Researcher: The site on this pectinesterase combines a strand, whose polar backbone needs hydrogen-bond partners, with aromatic and aliphatic side chains that prefer shelter from water. How does an 84-residue minibinder satisfy both?

Target sequence: MQNEAPTGVAYTSQNQSVAAFVAADKVAFYHCAFYSTQNTLFDYKGRHYYDNCFIQGSIDFIFGRGRSIFHSCEIFVIADKRVEIHGSITAHNRQSANENSGFVFVKGKVYGIGGAYLGRAKGAYSRVVFAKTYLSKTIVAQGWTNWSYDGSTENLYHAEFKCHGPGSKSEERAPWAKELTEKEAAPFLPIDYIDGEKWLPVLL

Starting binder: MDLIVFMVHKSKDGKENVVTKVEYEDGIFTITISKVEDGKVVLLKKYKPKKVSSKEELEKAIEEALKEGKKIVNSDINSIPVIN

This is the structural model for those sequences.
Amino acid sequence: MQNEAPTGVAYTSQNQSVAAFVAADKVAFYHCAFYSTQNTLFDYKGRHYYDNCFIQGSIDFIFGRGRSIFHSCEIFVIADKRVEIHGSITAHNRQSANENSGFVFVKGKVYGIGGAYLGRAKGAYSRVVFAKTYLSKTIVAQGWTNWSYDGSTENLYHAEFKCHGPGSKSEERAPWAKELTEKEAAPFLPIDYIDGEKWLPVLL
Amino acid sequence: MDLIVFMVHKSKDGKENVVTKVEYEDGIFTITISKVEDGKVVLLKKYKPKKVSSKEELEKAIEEALKEGKKIVNSDINSIPVIN
């Protein structure tokens, strides 16, 4: 089982290098920082918990197939001069409707320079939820994109729940975007989503 | 296997970072403490593995490991010999 140390704690150049590759199951990061431009955090596979982490990037900088909660994290978007269009924060690559994976951002904030999408369609079953997150004006009105994706949007799960700030609740959201009800959000918000009651330590 | 934890501690002046890594596998608890220097993780201390047989012991052991990391980050970290 491959597990890389979170080299994203260290300064990373503006190259497109991955700051962290997370392939092990049951991994928790507290107060870590991940810096890069494109593809900062490759959350590849497994159950993961990020608490009060800082994640910086420009294009698809949180990506992979993990079942992961990002709790109270700061997501900082930087400009990438190589791209004339807005970058995407996430690109989750869930492979089927039956796969129990996806990124869930709980609380925290998204901010930065220029405009960005919360996520893009990487494949047909991409799943990303932002819950109770502050969304700055950096988040464009469309919110989600299918840029470079020519498949169906019917199985995409791009969702928001009780987000706030100038970048939230736009009427111009992508047609497949979801604003969740309490009942729909309930399975995603607690650490039970990653079975965290069974393996996360109690640190408070 | 059973659990991996990474916790970063910042020094009071914000200029130093220490990473505490805890690994727990098959009842064996391992701690490493490293510093971050010029984009690299540099090992400072590796503690002898110990047996931890209950959840209460594990949570206490983790808490103590994190306190140790916090103590080290606020010490004279640059005088601590590095381990190669």

Modeller: The binder's first strand pairs with the target's, its Ile4, Phe6 and Val8 making backbone hydrogen bonds to target Lys26, Ala28 and Tyr30. Its helix rests against the target's Pro201 to Leu203 loop. All structures and binding changes here are computational predictions, not experimental observations. Each mutant is compared with the template, the best binder so far.

Researcher: Is binding lost with V36M?

Modeller: No, it is predicted to be preserved, and the template stays. Val36, in the binder's third strand, only grazes target Val9 and Ala10, and the longer methionine finds no lasting contact.

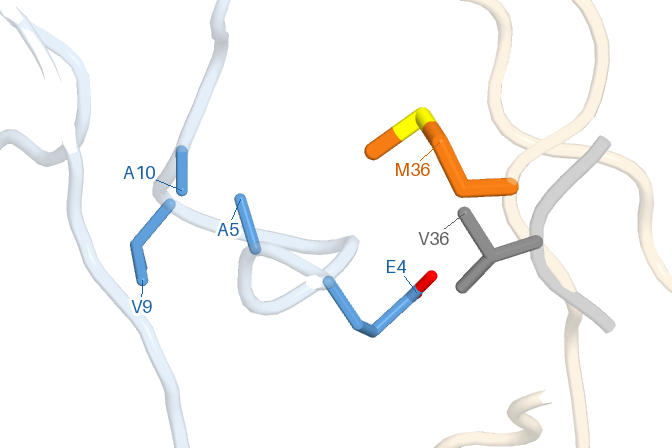
V36M near target Val9 and Ala10, with the old side chain gray, the new one orange and target residues blue. Dashes in these pictures mark polar contacts in a single prediction; the text counts only contacts that most of the models share.

Researcher: Would the I31T/E59R mutant bind less well than the template?

Modeller: No, it is expected to bind better, and becomes the template. Binder position 31, in the third strand, has no steady contact before or after. In the helix, Arg59 gives up the contact Glu59 makes with target Val202, while binder Met1 gains one with target Trp199. These contacts don't clearly explain the gain or single out either mutation.

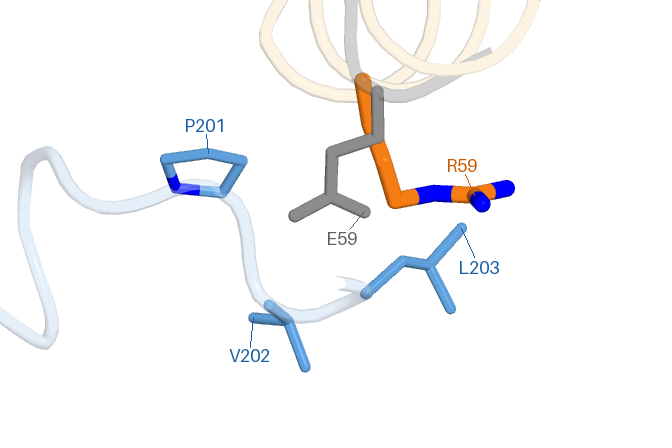
E59R beside target Pro201, Val202 and Leu203.

Researcher: How does V5D alter the way the binder recognises the target?

Modeller: Predicted recognition worsens sharply. Binder Val5 lies against target Tyr30 and Pro201, whereas the mutant cannot be placed reliably. Burying a charge between those rings is probably costly, and aspartate is also a poor strand former.

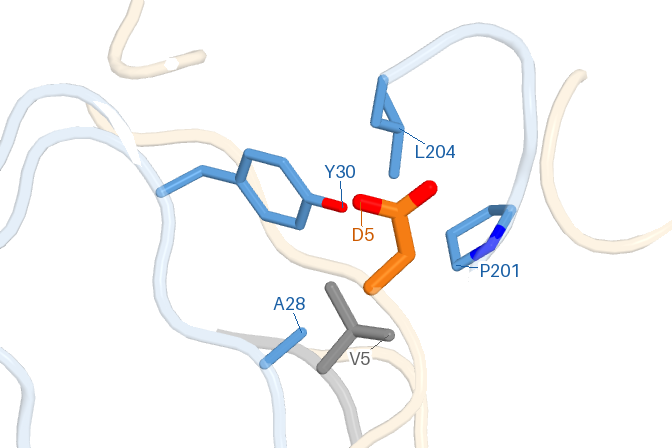
V5D laid onto the template's pose, near target Ala28, Tyr30 and Pro201.

Researcher: Characterise the binding outcome of I4V/V5A.

Modeller: Greatly impaired binding is predicted. Binder Val4 keeps the backbone bonds but loses isoleucine's contact with target Val27. Binder Ala5 only brushes target Ala28 and Tyr30, and Met1 leaves target Trp199. Shortening both side chains seems to leave the paired strand poorly packed.

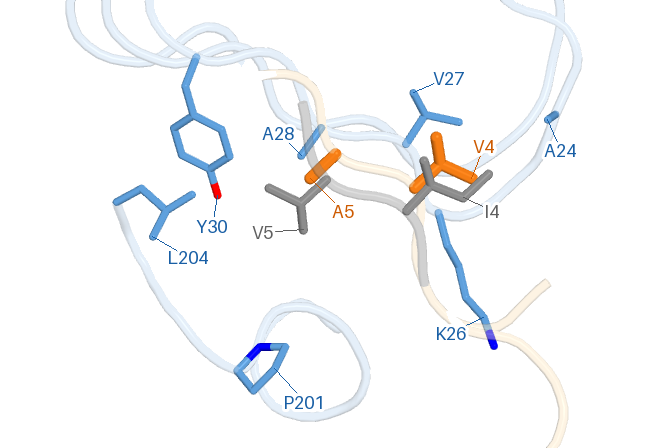
I4V/V5A with target Val27, Ala28, Tyr30 and Pro201.

Researcher: Is binding lost with L3A/R59L?

Modeller: Yes, modelled binding declines steeply, with no dependable bound arrangement. Binder Leu3 rests on target Trp199, which alanine may be too short to cover. Binder Arg59 has no steady contact, but its replacement could matter too.

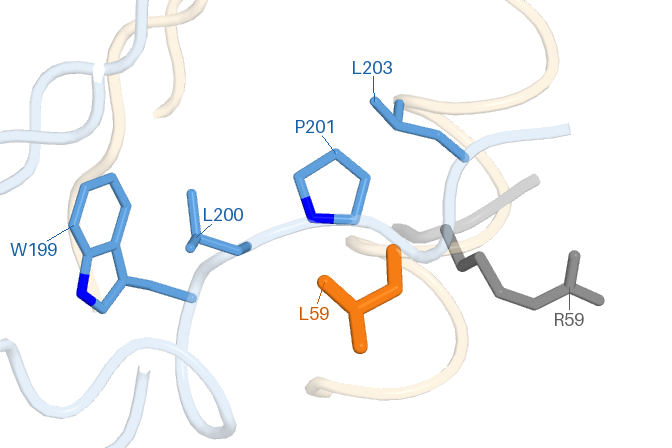
R59L with target Trp199, Leu200, Pro201 and Leu203.

Researcher: Would M7G/K40D bind less well than the template?

Modeller: Yes, far less well in the prediction, and its placement is uncertain. Binder Met7 leans on target Tyr30, while Lys40, in the fourth strand, has no stable partner. Glycine would remove that packing and loosen the strand, a plausible cause, though the charge reversal may contribute.

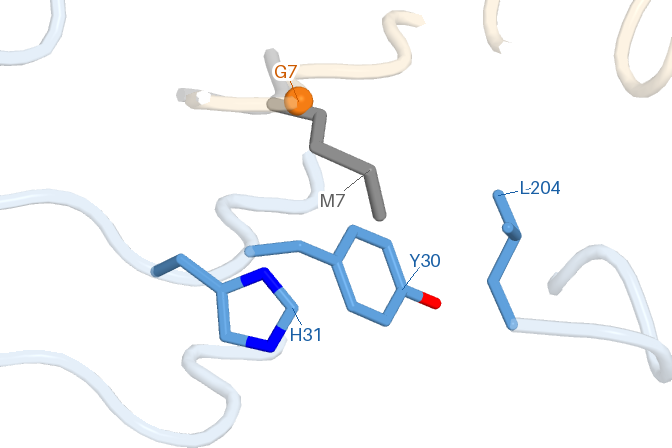
M7G laid onto the template's pose, near target Tyr30, His31 and Leu204.

Researcher: How does R59V alter recognition?

Modeller: Computed recognition becomes much worse. Neither arginine nor valine at this helix position holds a steady target contact, so the contacts don't explain it. Valine's low helix propensity is one possible factor.

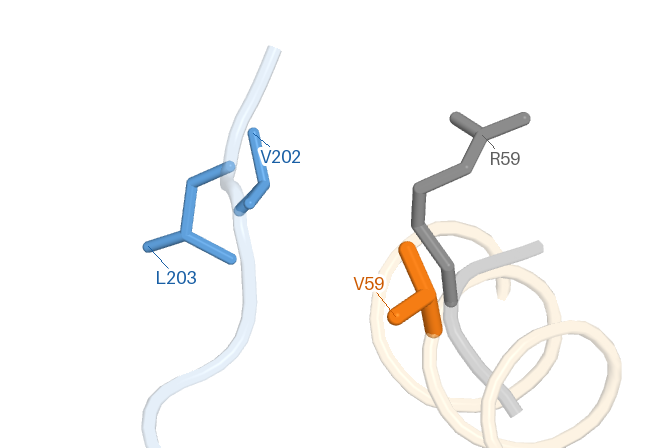
R59V near target Val202 and Leu203.

Researcher: Characterise the outcome of L3P/K21I.

Modeller: Severely impaired binding is expected, and no trustworthy complex emerges. Proline replaces the leucine that covers target Trp199 and could distort the pairing strand. Binder Lys21, in the second strand, has no regular target contact, but its share cannot be separated.

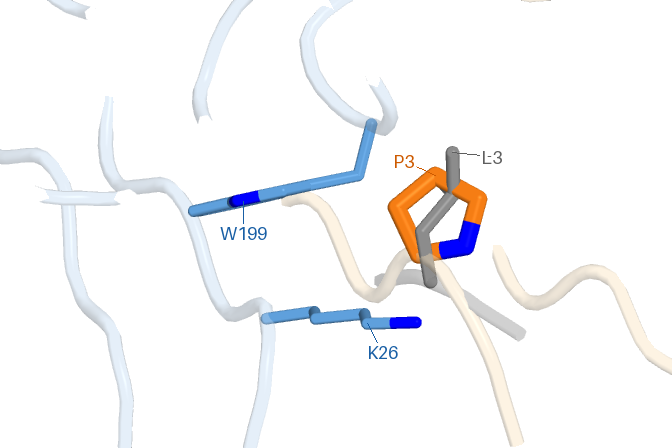
L3P beside target Lys26 and Trp199.

Researcher: Is binding lost with E63K?

Modeller: No, a gain is predicted, and this mutant becomes the template. In the binder's helix, Glu63 has no steady contact and Lys63 only skims target Val202 and Leu203. However, binder Leu3 now reaches target Pro201, and binder Ile62 meets target Leu203, so the benefit may be indirect.

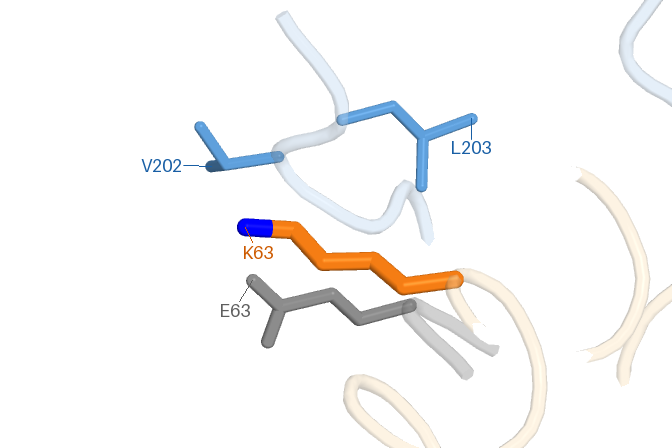
E63K near target Val202 and Leu203.

Researcher: Would I4T/N17T bind less well than this template?

Modeller: Yes, weaker binding is predicted. Binder Thr4 retains the backbone bonds and the contact with target Val27; position 17, in the second strand, stays unengaged. The binder shifts, bringing its Lys55 and Leu58 onto target Pro201 and bonding Lys55 to the backbone of target Glu197, while Ile62 leaves target Leu203. Threonine's hydroxyl may suit the nonpolar Val27 poorly.

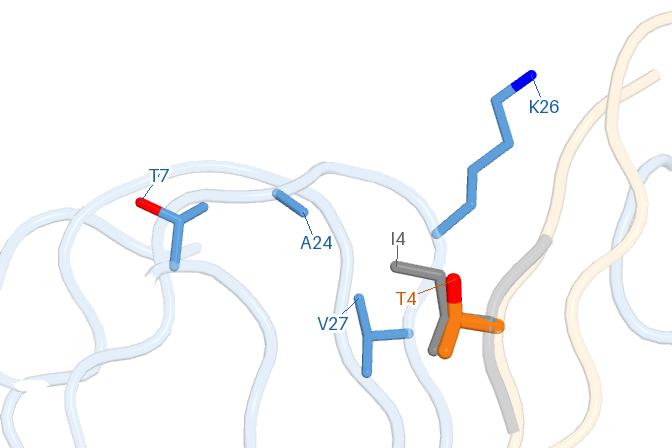
I4T with target Ala24, Lys26 and Val27.

Researcher: How does M7Y/V8S alter recognition?

Modeller: Modelled recognition improves, making this the template. Binder Tyr7 keeps methionine's contacts with target Tyr30 and His31 and adds Leu204. Binder Ser8, like valine, bonds to the backbone of target Tyr30 and touches His31 and Cys32. The binder resettles with its Lys55, Leu58 and Arg59 against target Pro201, while Ile62 leaves target Leu203. The new ring may help by bridging the target's strand and loop, but neither mutation is tested alone.

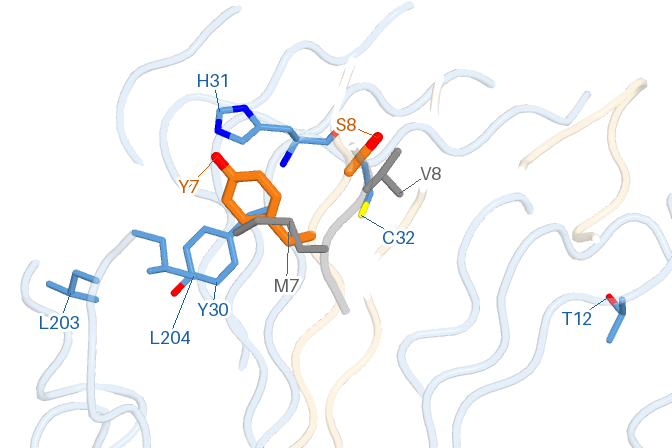
M7Y/V8S with target Tyr30, His31, Cys32 and Leu204.

Researcher: Characterise the outcome of V5L/S8T.

Modeller: Essentially unchanged binding is predicted, so the template stays. Binder Leu5 keeps target Tyr30 and adds Leu204, Thr8 reproduces serine's contacts, and binder Met1 meets target Trp199. The added bulk appears to fit without bringing an advantage.

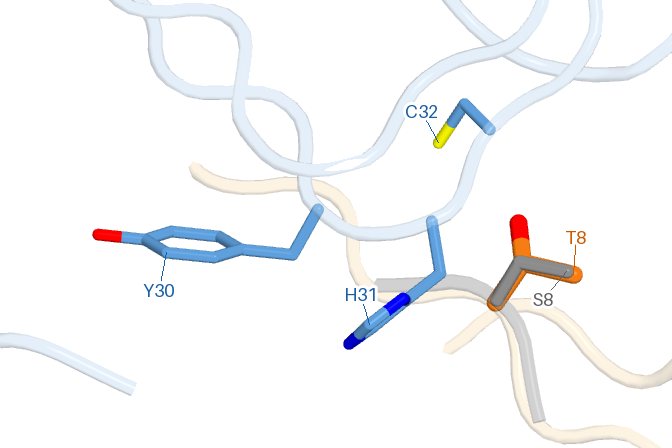
S8T beside target Tyr30, His31 and Cys32.

Researcher: Is binding lost with M1W?

Modeller: Yes, predicted binding declines. At the binder's tip, Met1 only grazes target Lys26. Tryptophan makes similarly faint contacts with target Lys26, Lys198 and Trp199, and binder Lys55 loses target Pro201. The large ring apparently finds nowhere to settle.

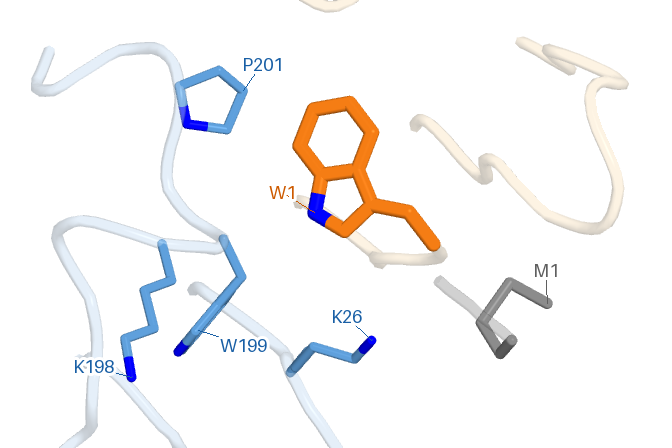
M1W, with the old binder laid onto the new pose, near target Lys26, Lys198 and Trp199.

Researcher: Would S8N/L58E bind less well than the template?

Modeller: No, it is expected to bind about as well, and is not carried forward. Binder Asn8 adds a hydrogen bond to the backbone of target His31. The pose moves: binder positions 55, 58 and 59 leave target Pro201, Val5 reaches it, and Tyr7 trades target Leu204 for Leu203. Gains and losses may cancel.

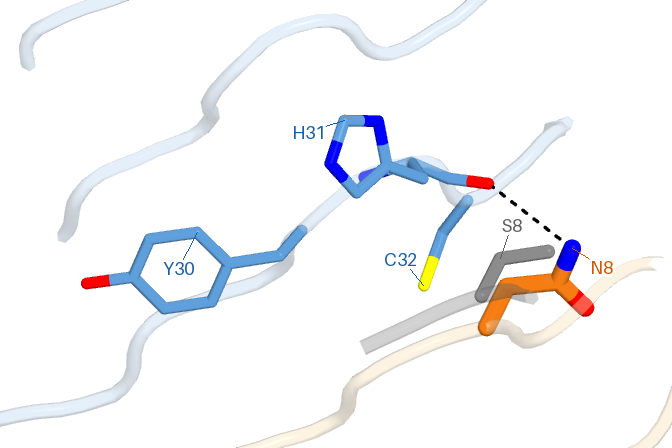
S8N beside target Tyr30, His31 and Cys32.

Researcher: How does I4F/L66Y alter recognition?

Modeller: Recognition worsens in the prediction. Binder Phe4 keeps isoleucine's contacts and adds target Val9 and Ala24, but Tyr66 in the helix loses leucine's hold on target Leu204. Binder Tyr7 also loses Leu204, and Leu3 and Lys55 leave target Pro201. New contacts elsewhere, such as binder Val19 with target Tyr11, seem not to repay these losses.

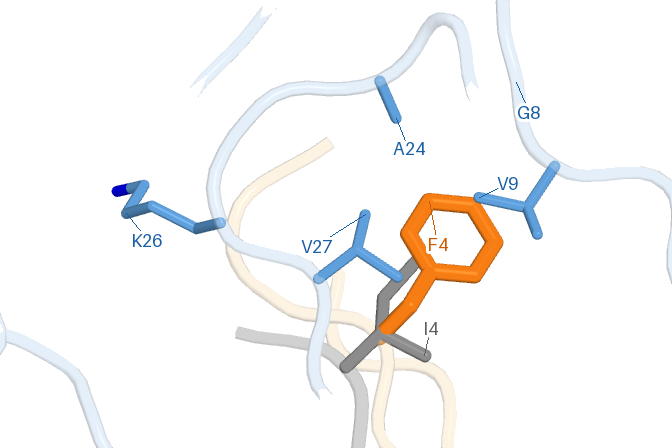
I4F with target Val9, Ala24, Lys26 and Val27.

Researcher: Characterise the outcome of I4V/F6I.

Modeller: Computed binding is about unchanged, and the template stays. Binder Val4 still touches target Val27, while Ile6 keeps target Phe29 but lacks phenylalanine's reach to Val9 and Val27. The backbone bonds persist at both positions. This tolerance hints that V5A is the costlier half of I4V/V5A, although the backgrounds differ.

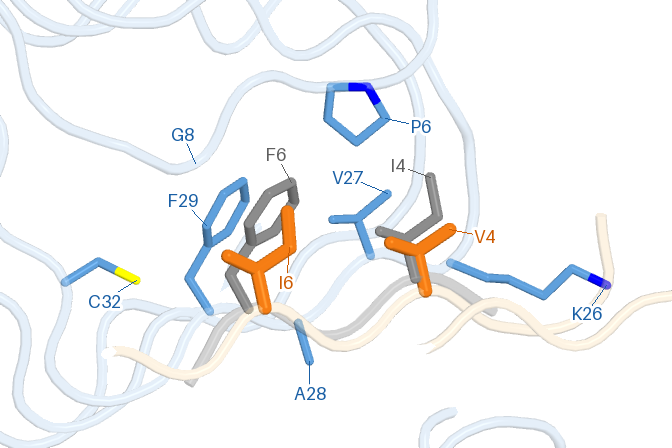
I4V/F6I with target Lys26, Val27, Ala28 and Phe29.

Researcher: Is binding lost with S8I/L58V?

Modeller: Yes, a large decline is predicted. Binder Ile8 keeps the backbone bond and target Cys32 but loses His31, and Val58 lacks leucine's contact with target Pro201. As the binder shifts, its Phe6, Tyr7 and Lys55 lose target Val9, Leu204 and Pro201, respectively. S8N/L58E also loses the position 58 contact without a net penalty, so that loss alone is an unlikely explanation.

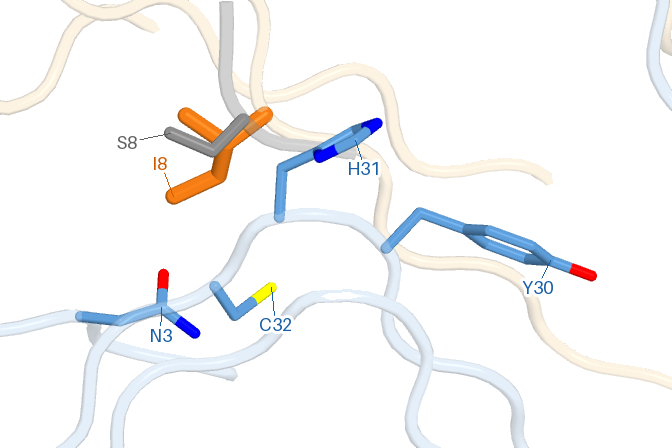
S8I beside target Tyr30, His31 and Cys32.

Researcher: Would L3A/Y7M bind less well than the template?

Modeller: Yes, less well, as modelled. Binder Ala3 touches target Leu203 instead of Trp199 and Pro201, and Met7 keeps target Tyr30 but not His31 or Leu204. Binder Lys55, Leu58 and Arg59 also leave Pro201. Fresh contacts from binder Met1, Val19 and Val41 apparently fail to compensate.

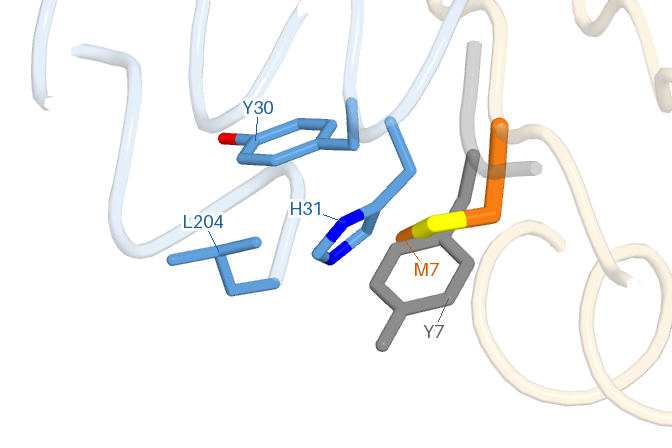
Y7M with target Tyr30, His31 and Leu204.

Researcher: Which design is best overall?

Modeller: The one carrying M7Y/V8S/I31T/E59R/E63K. It is predicted to bind far better than the start, with a confidently modelled interface.

Its sequence: MDLIVFYSHKSKDGKENVVTKVEYEDGIFTTTISKVEDGKVVLLKKYKPKKVSSKEELRKAIKEALKEGKKIVNSDINSIPVIN

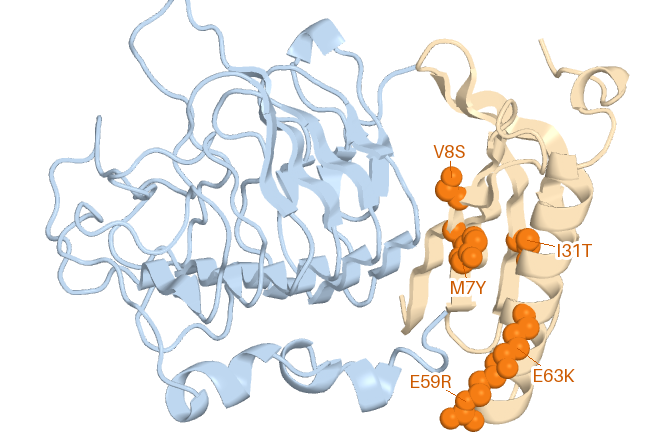
The final complex, with the target pale blue, the binder pale orange and side chains that differ from the start as orange spheres.

Researcher: What does this target want from a binder?

Modeller: The predictions favor a strand that pairs with target Lys26, Ala28 and Tyr30 through binder positions 4, 6 and 8, backed by hydrophobic packing. That means leucine at 3 for target Trp199 and Pro201, isoleucine at 4 for Val27, valine or leucine at 5 for Tyr30, and phenylalanine at 6 for Phe29, though valine at 4 with isoleucine at 6 does about as well. Tyrosine at 7, reaching target Leu204, is favored together with serine at 8, where threonine and asparagine are tolerated in the pairs tried.

They also favor a helix covering the target's Pro201 to Leu204 loop with binder Leu58, Ile62 and Leu66, alongside arginine at 59 and lysine at 63. In the final model, binder Lys55 and Arg59 hydrogen-bond to the backbones of target Glu197 and Pro201, and binder Asp2 forms a salt bridge with target Lys26.

The clearest things to avoid in the binder are aspartate at 5, valine at 59 and tryptophan at 1. With less certainty, because they come paired with other mutations, the predictions also disfavor alanine or proline at 3, threonine or phenylalanine at 4, alanine at 5, glycine at 7 and isoleucine at 8, as well as valine at 58, leucine at 59 and tyrosine at 66.